Side-chain changes in a minibinder for a ClpX-type ZB domain

Our target is a ClpX-type ZB domain-containing protein.

Target sequence: MKTNNEEGCGLCNATWGEYHRDIEGEDMFFCCNICADIFQNMVEEVKKRTGWNTIDRVELHGNYSSGRECTAYSGSNQFKYYFRTYGDGRMMKFEER

Starting minibinder: NLILKINAYKKLRKLIIKYRKKGKSEEEILLEILDIVHSGKEDLPKVKVEIIIEMIKIINKELN

Backbone model:
Amino acid sequence: MKTNNEEGCGLCNATWGEYHRDIEGEDMFFCCNICADIFQNMVEEVKKRTGWNTIDRVELHGNYSSGRECTAYSGSNQFKYYFRTYGDGRMMKFEER
Amino acid sequence: NLILKINAYKKLRKLIIKYRKKGKSEEEILLEILDIVHSGKEDLPKVKVEIIIEMIKIINKELN
């Protein structure tokens, strides 16, 4: 999966760390397991709510404390949402926009 | 590295005390510290995030 975080961690764009995870058939870089878990949980939630089989790209804006405003893309379709997690990565809030 | 962990612990303790004085909850403080760690603006990124989370738990127990 592609993101607007092109130089680093798929969730936060930090350039340090050494974690990798297969997300939507692509090997993605994450700075830590917490960011990787959150990203994967977010992808699963988007797929559940949209019924999409695949997600091509996600754009993310924000951080842990404020939550993240996002747009997911599948072909010509898009889905706008906000999400925020607890510090352990569990979903605290997920809102369609 | 033990020296890095000691320095991270001291910085975390100061931050947690500061945020507690501002009336922030333990969860709000955790999220703020995660933002600081992931921004790279402080020396905290030199220590693994999992260790930072454990230090926060220890500090909260100490202060409670």
């Amino acid at each position: 999966m592609k993101t607007n975080n092109e130089e680093g961690c798929g969730l936060c764009n930090a350039t340090w760390g050494e974690y990798h995870r297969d997300i939507e058939g692509e090997d993605m870089f994450f700075c830590c397991n917490i960011c990787a878990d959150i990203f994967q949980n977010m992808v699963e939630e988007v797929k559940k709510r949209t019924g999409w089989n695949t997600i091509d790209r996600v754009e993310l804006h924000g951080n842990y404390s404020s939550g993240r405003e996002c747009t997911a893309y599948s072909g010509s379709n898009q889905f706008k949402y906000y999400f925020r997690t607890y510090g352990d990565g569990r979903m605290m809030k997920f809102e369609e926009r | 590295n033990l020296i890095l962990k000691i320095n991270a612990y001291k910085k975390l303790r100061k931050l947690i005390i500061k945020y507690r004085k501002k009336g922030k909850s333990e969860e709000e403080i955790l999220l703020e510290i995660l933002d600081i760690v992931h921004s790279g603006k402080e020396d905290l990124p030199k220590v693994k995030v999992e260790i930072i989370i454990e230090m926060i738990k220890i500090i909260n127990k100490e202060l409670n």

Every structure and every change in binding here is a prediction, not a measurement.

We begin with E32A in the binder, and predicted binding is unchanged. In helix 2, the glutamate only grazes the target's S65, as does the alanine, so this side chain seems to contribute little. The starting sequence remains the template, our best design so far.

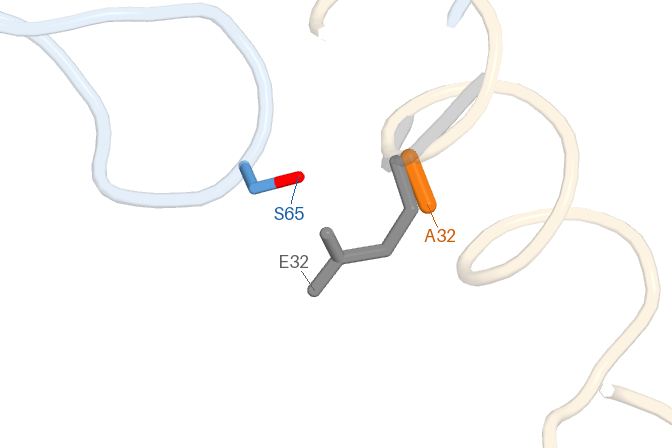
E32A beside target S65, with the old side chain gray, the new one orange and target residues blue. In every panel, a dashed line is a polar contact in that particular model; some don't hold up in repeat predictions, and the text doesn't count them.

One position earlier, L31W ranks lower. The leucine rests against the target's Y64 and S65; with tryptophan, the binder cannot be placed reliably. The large indole may not fit, but we have no trustworthy contacts to check.

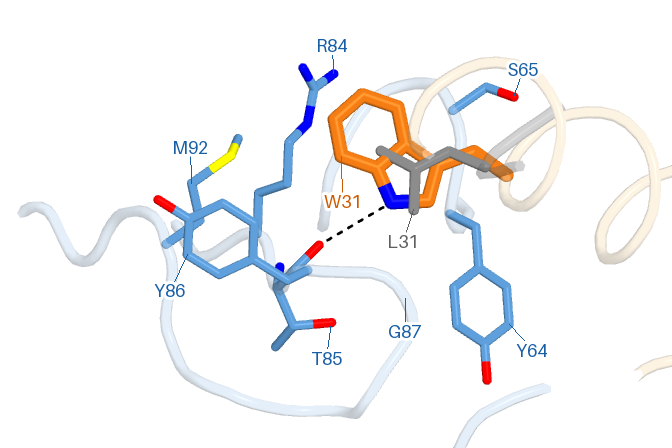
L31W with target Y64, S65 and R84 through G87.

K24I+L30I+E32K is favored by the calculation. Position 24, in a loop, has no persistent target contact before or after. In helix 2, I30 touches the target's G87 more lightly than leucine did, and K32 still just brushes S65. Elsewhere, the binder's E28 gains a salt bridge to target R84, and its V49 replaces I53 against target I34, while its P45 loses target W16. The salt bridge could explain the gain, though we cannot credit any single change. This becomes the template.

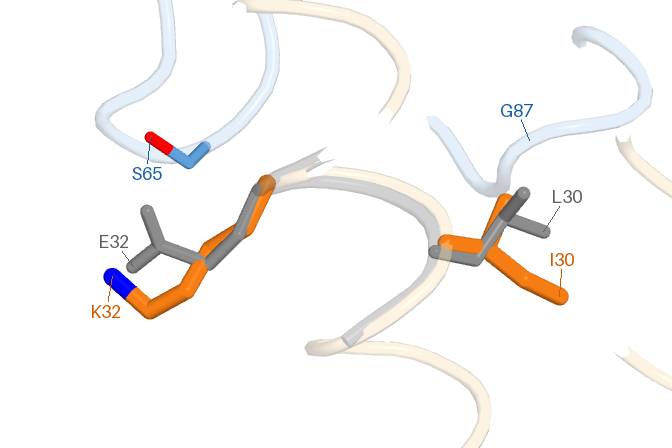
L30I and E32K with target S65 and G87.

With L31F+K32Y, predicted binding is greatly reduced. Aromatic rings replace the leucine against target Y64 and S65 and the lysine at the edge of S65, and no dependable pose emerges. Crowding is plausible, but either change could be responsible.

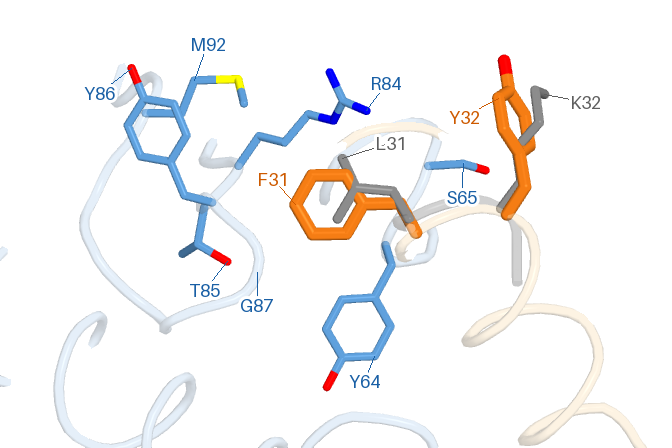
L31F+K32Y near target Y64, S65 and Y86.

The smaller substitution L31V is predicted to be deleterious. Valine keeps the contacts with target Y64 and S65, and the binder's L34 even gains one with G87. Perhaps the shorter, beta-branched side chain fills the space less well, or suits the helix less well, than leucine.

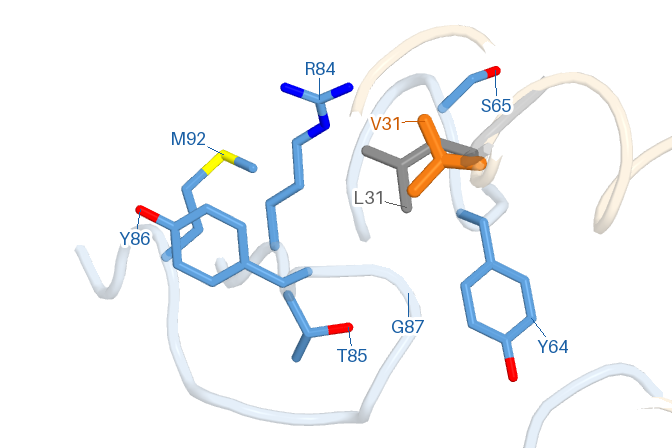
L31V near target Y64, S65 and Y86.

In helix 3, E50Q ranks about level with the template. Glutamate and glutamine both skim the target's N33 and I34, suggesting that the charge matters little in this pose. We keep the glutamate.

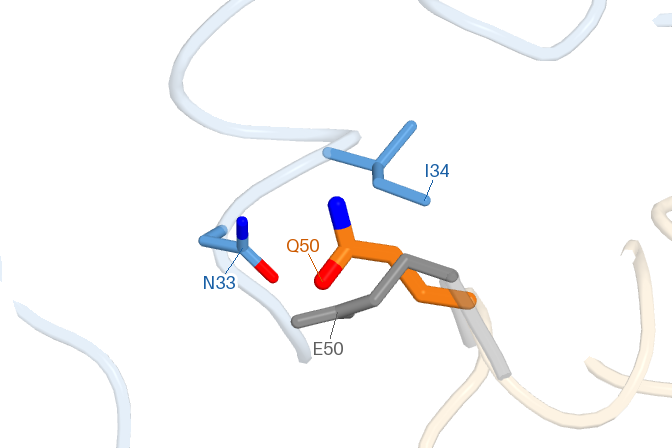
E50Q with target N33 and I34.

L34I+V49I ranks higher. In helix 2, the binder's new I34 retains leucine's contact with target Y64 and adds G87. In helix 3, I49 meets the target's C32 and I34 as valine did, but with an extra carbon. The binder's L31 also reaches target Y86, while its H38 loses C35. A snugger hydrophobic fit is a reasonable reading, from either change or both, and we carry the pair forward.

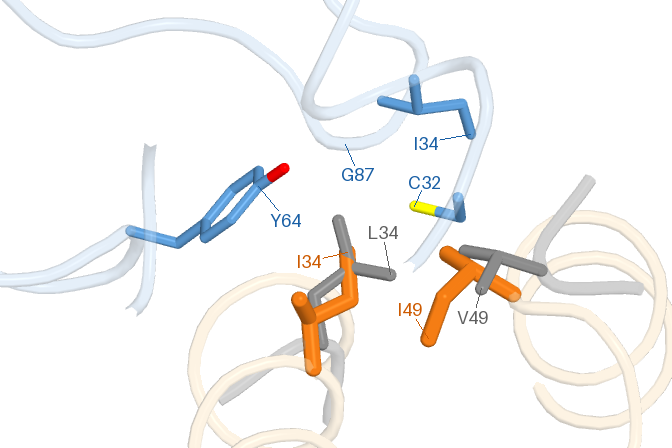
L34I+V49I with target C32, I34, Y64 and G87.

K14R is predicted to be neutral. Neither side chain makes a lasting target contact from this spot in helix 1, and the positive charge is conserved. The template stays as it is.

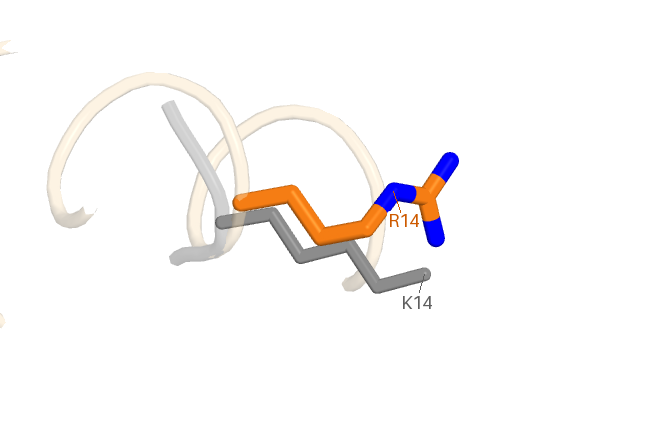
K14R, with no target residue near enough to draw.

The calculation disfavors K32A+I34A. Although A32 makes a backbone hydrogen bond to target S65, A34 loses G87 and hardly reaches Y64. The binder's L31 also loses target S65 and Y86, and its V37 loses W16. Since alanine at 32 was tolerated earlier, the lost hydrophobic bulk at 34 is the likelier cause.

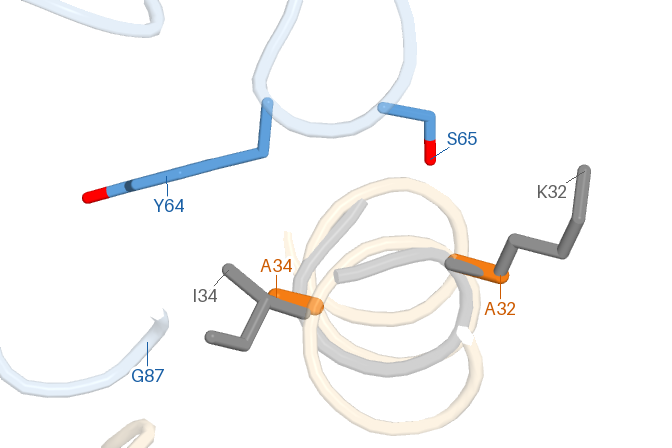
K32A+I34A with target Y64, S65 and G87.

L31Y+I34L+E42D ranks far lower. In the template, L31 lies against target Y64, S65 and Y86, the binder's I34 against Y64 and G87, and loop residue E42 has no stable partner. The new complex is too uncertain to interpret. Another ring at 31 is suspicious, but this design does not isolate it.

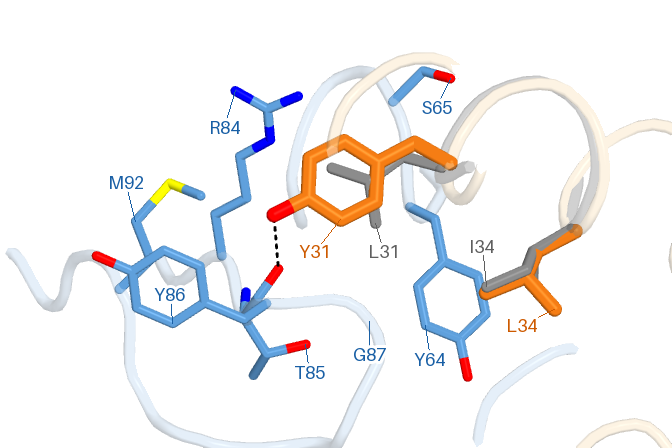
L31Y and I34L near target Y64, S65, Y86 and G87.

For I34M+I49V+E50Q, predicted binding is reduced. M34 still meets target Y64 and G87, and V49 still meets target C32 and I34. In this template, however, E50 hydrogen-bonds to the target's N33 and leans on its I34; glutamine loses the bond and keeps only a glancing contact. The binder's L31 loses Y86 too. E50Q was neutral when that bond was absent, so it might matter now, as might a looser fit at 34 or 49.

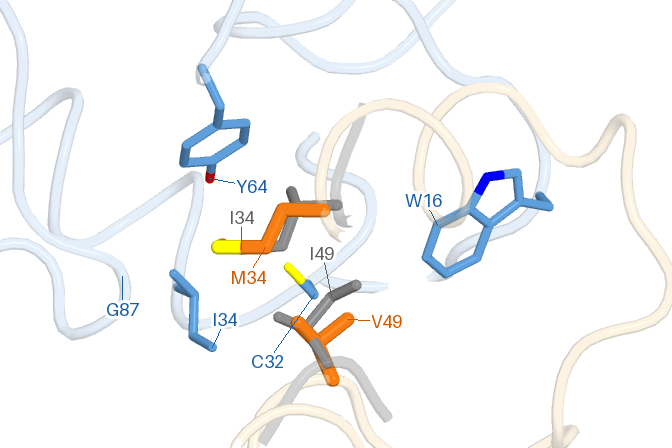
I34M and I49V with target W16, C32, I34, Y64 and G87.

E28R is predicted to be strongly deleterious. In helix 2, the glutamate forms a salt bridge with target R84, and arginine puts a positive charge beside that same positive charge. The binder's E27 and L31 both lose target Y86. With only one change, we have good reason to infer that turning attraction into repulsion unsettles this end of the interface.

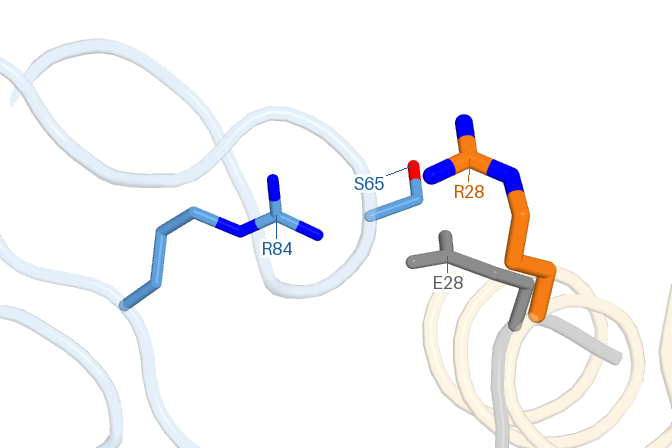
E28R with target S65 and R84.

L31I+K32I+I34L is strongly disfavored by the calculation. All three positions keep their target partners: Y64, S65 and Y86 for 31, a faint touch of S65 for 32, and Y64 and G87 for 34. The binder's H38 gains target C35, but its E27 loses a hydrogen bond to the G87 backbone, and its E50 loses target I34. These differences hardly explain so large a drop; adjacent beta-branched residues may sit poorly in the helix.

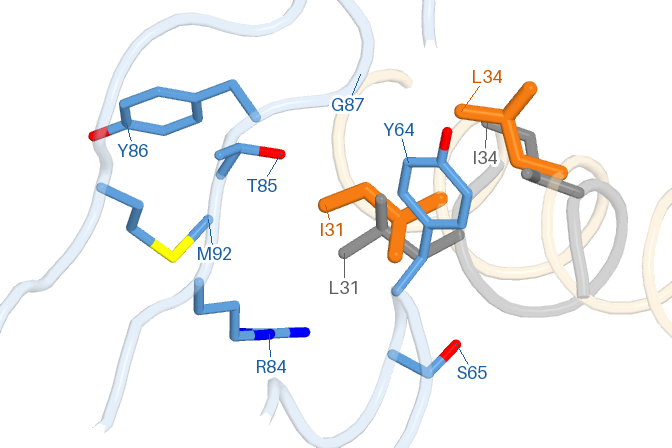
L31I and I34L near target Y64, S65, Y86 and G87.

With P45W, predicted binding is improved. The template's loop proline has no consistent target contact, whereas tryptophan settles against the target's W16. Bringing two broad aromatic surfaces together apparently outweighs the contacts lost between binder L31 and target Y86, binder V37 and target W16, and binder E50 and target I34. This single change joins the template.

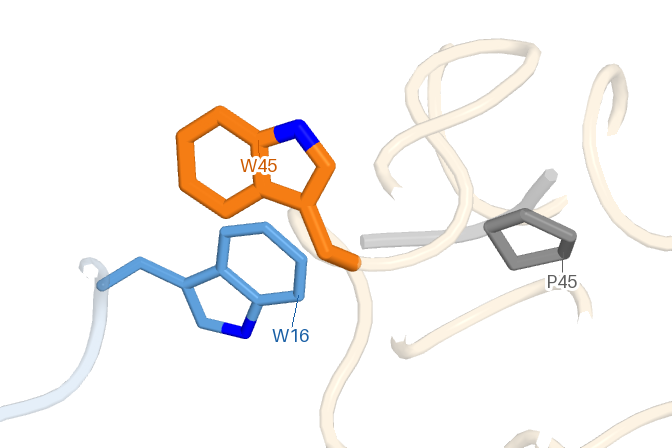
P45W with target W16, the old binder superimposed on the new pose.

E27D+I30E+D35E ranks much lower. The shorter D27 stays against target Y86 but loses the hydrogen bond to the G87 backbone, while E30 presses closer to G87 than isoleucine did. D35 had hydrogen-bonded to the backbones of target Y64 and S65 and to the S65 side chain; the longer E35 keeps only the Y64 bond. The binder's L31 shifts from Y64 and S65 to Y86, and its H38 loses C31. Both acid swaps preserve charge, so reach may be what matters, although the added charge at 30 could also contribute.

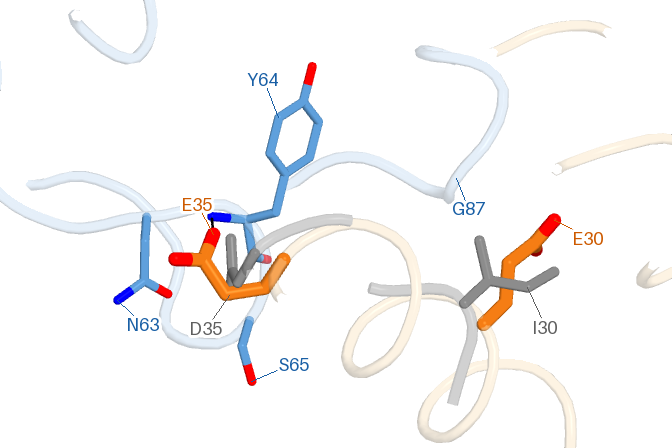
I30E and D35E with target N63, Y64, S65 and G87.

E28I+I34L+I49A is disfavored by the calculation. Isoleucine at 28 gives up the salt bridge and merely brushes target R84 and M92. L34 keeps target Y64, and A49 keeps target C32 and I34 with much less side chain. The binder's I53 gains target I34 and its H38 trades C31 for C35, but its E27 loses the bond to G87. The missing polar interactions and the smaller residue at 49 may share the cost.

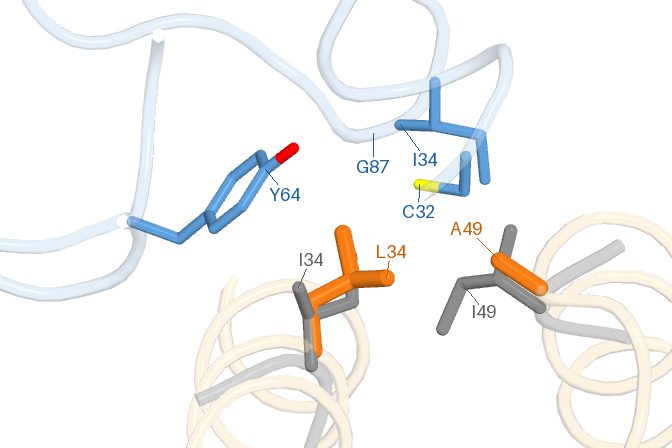
I34L and I49A with target C32, I34, Y64 and G87.

L31F on its own sharply reduces predicted binding. Leucine touches target Y64 and S65; phenylalanine keeps Y64, leaves S65 and extends to R84, T85, Y86 and M92. So more contacts need not mean a better design. The ring may be wedged into a space that suits leucine's shape.

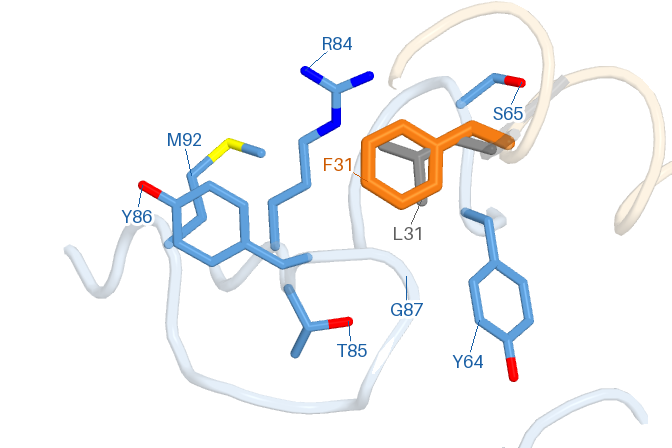
L31F with target Y64, S65, R84 through G87, and M92.

L31Y alone also ranks far below the template. Tyrosine likewise keeps target Y64 and leaves S65, reaching R84, Y86 and M92 and hydrogen-bonding to the T85 backbone. Meanwhile, the binder's E27 loses its bond to G87. The new hydrogen bond apparently cannot pay for accommodating the ring.

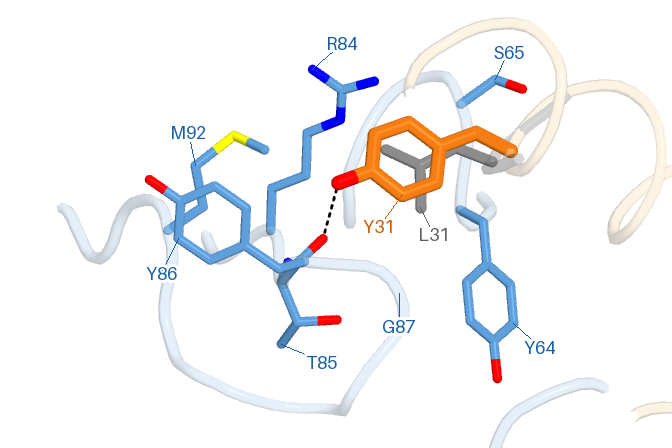
L31Y with target Y64, S65, R84 through G87, and M92.

Our best design, then, is K24I+L30I+E32K+L34I+P45W+V49I. It ranks far above the start, and its interface is predicted with confidence.

Its sequence: NLILKINAYKKLRKLIIKYRKKGISEEEIILKIIDIVHSGKEDLWKVKIEIIIEMIKIINKELN

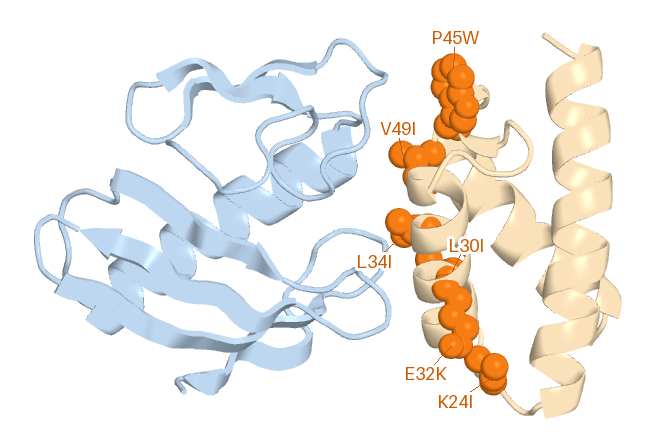
The whole final complex, target pale blue and binder pale orange, with side chains that differ from the start as orange spheres.

So what does this target want? The predictions favor an interface carried mainly by helix 2, with well-placed acids: E28 opposite target R84, E27 reaching the G87 backbone, and D35 bonding to Y64 and S65. Among them, they favor leucine at 31 against target Y64 and S65, and a substantial aliphatic residue at 34, here isoleucine, against Y64. The binder's H38 lies against target C12, C31 and Y64, though it was never varied. Beyond that helix, they favor tryptophan at 45 against target W16 and isoleucine at 49 against target C32 and I34.

The clearest things to avoid are a positive charge at 28 and rings or beta-branched residues at 31. Designs that shrink 34 or 49, or alter the length of the acids at 27 and 35, also rank lower, although those changes always came with others.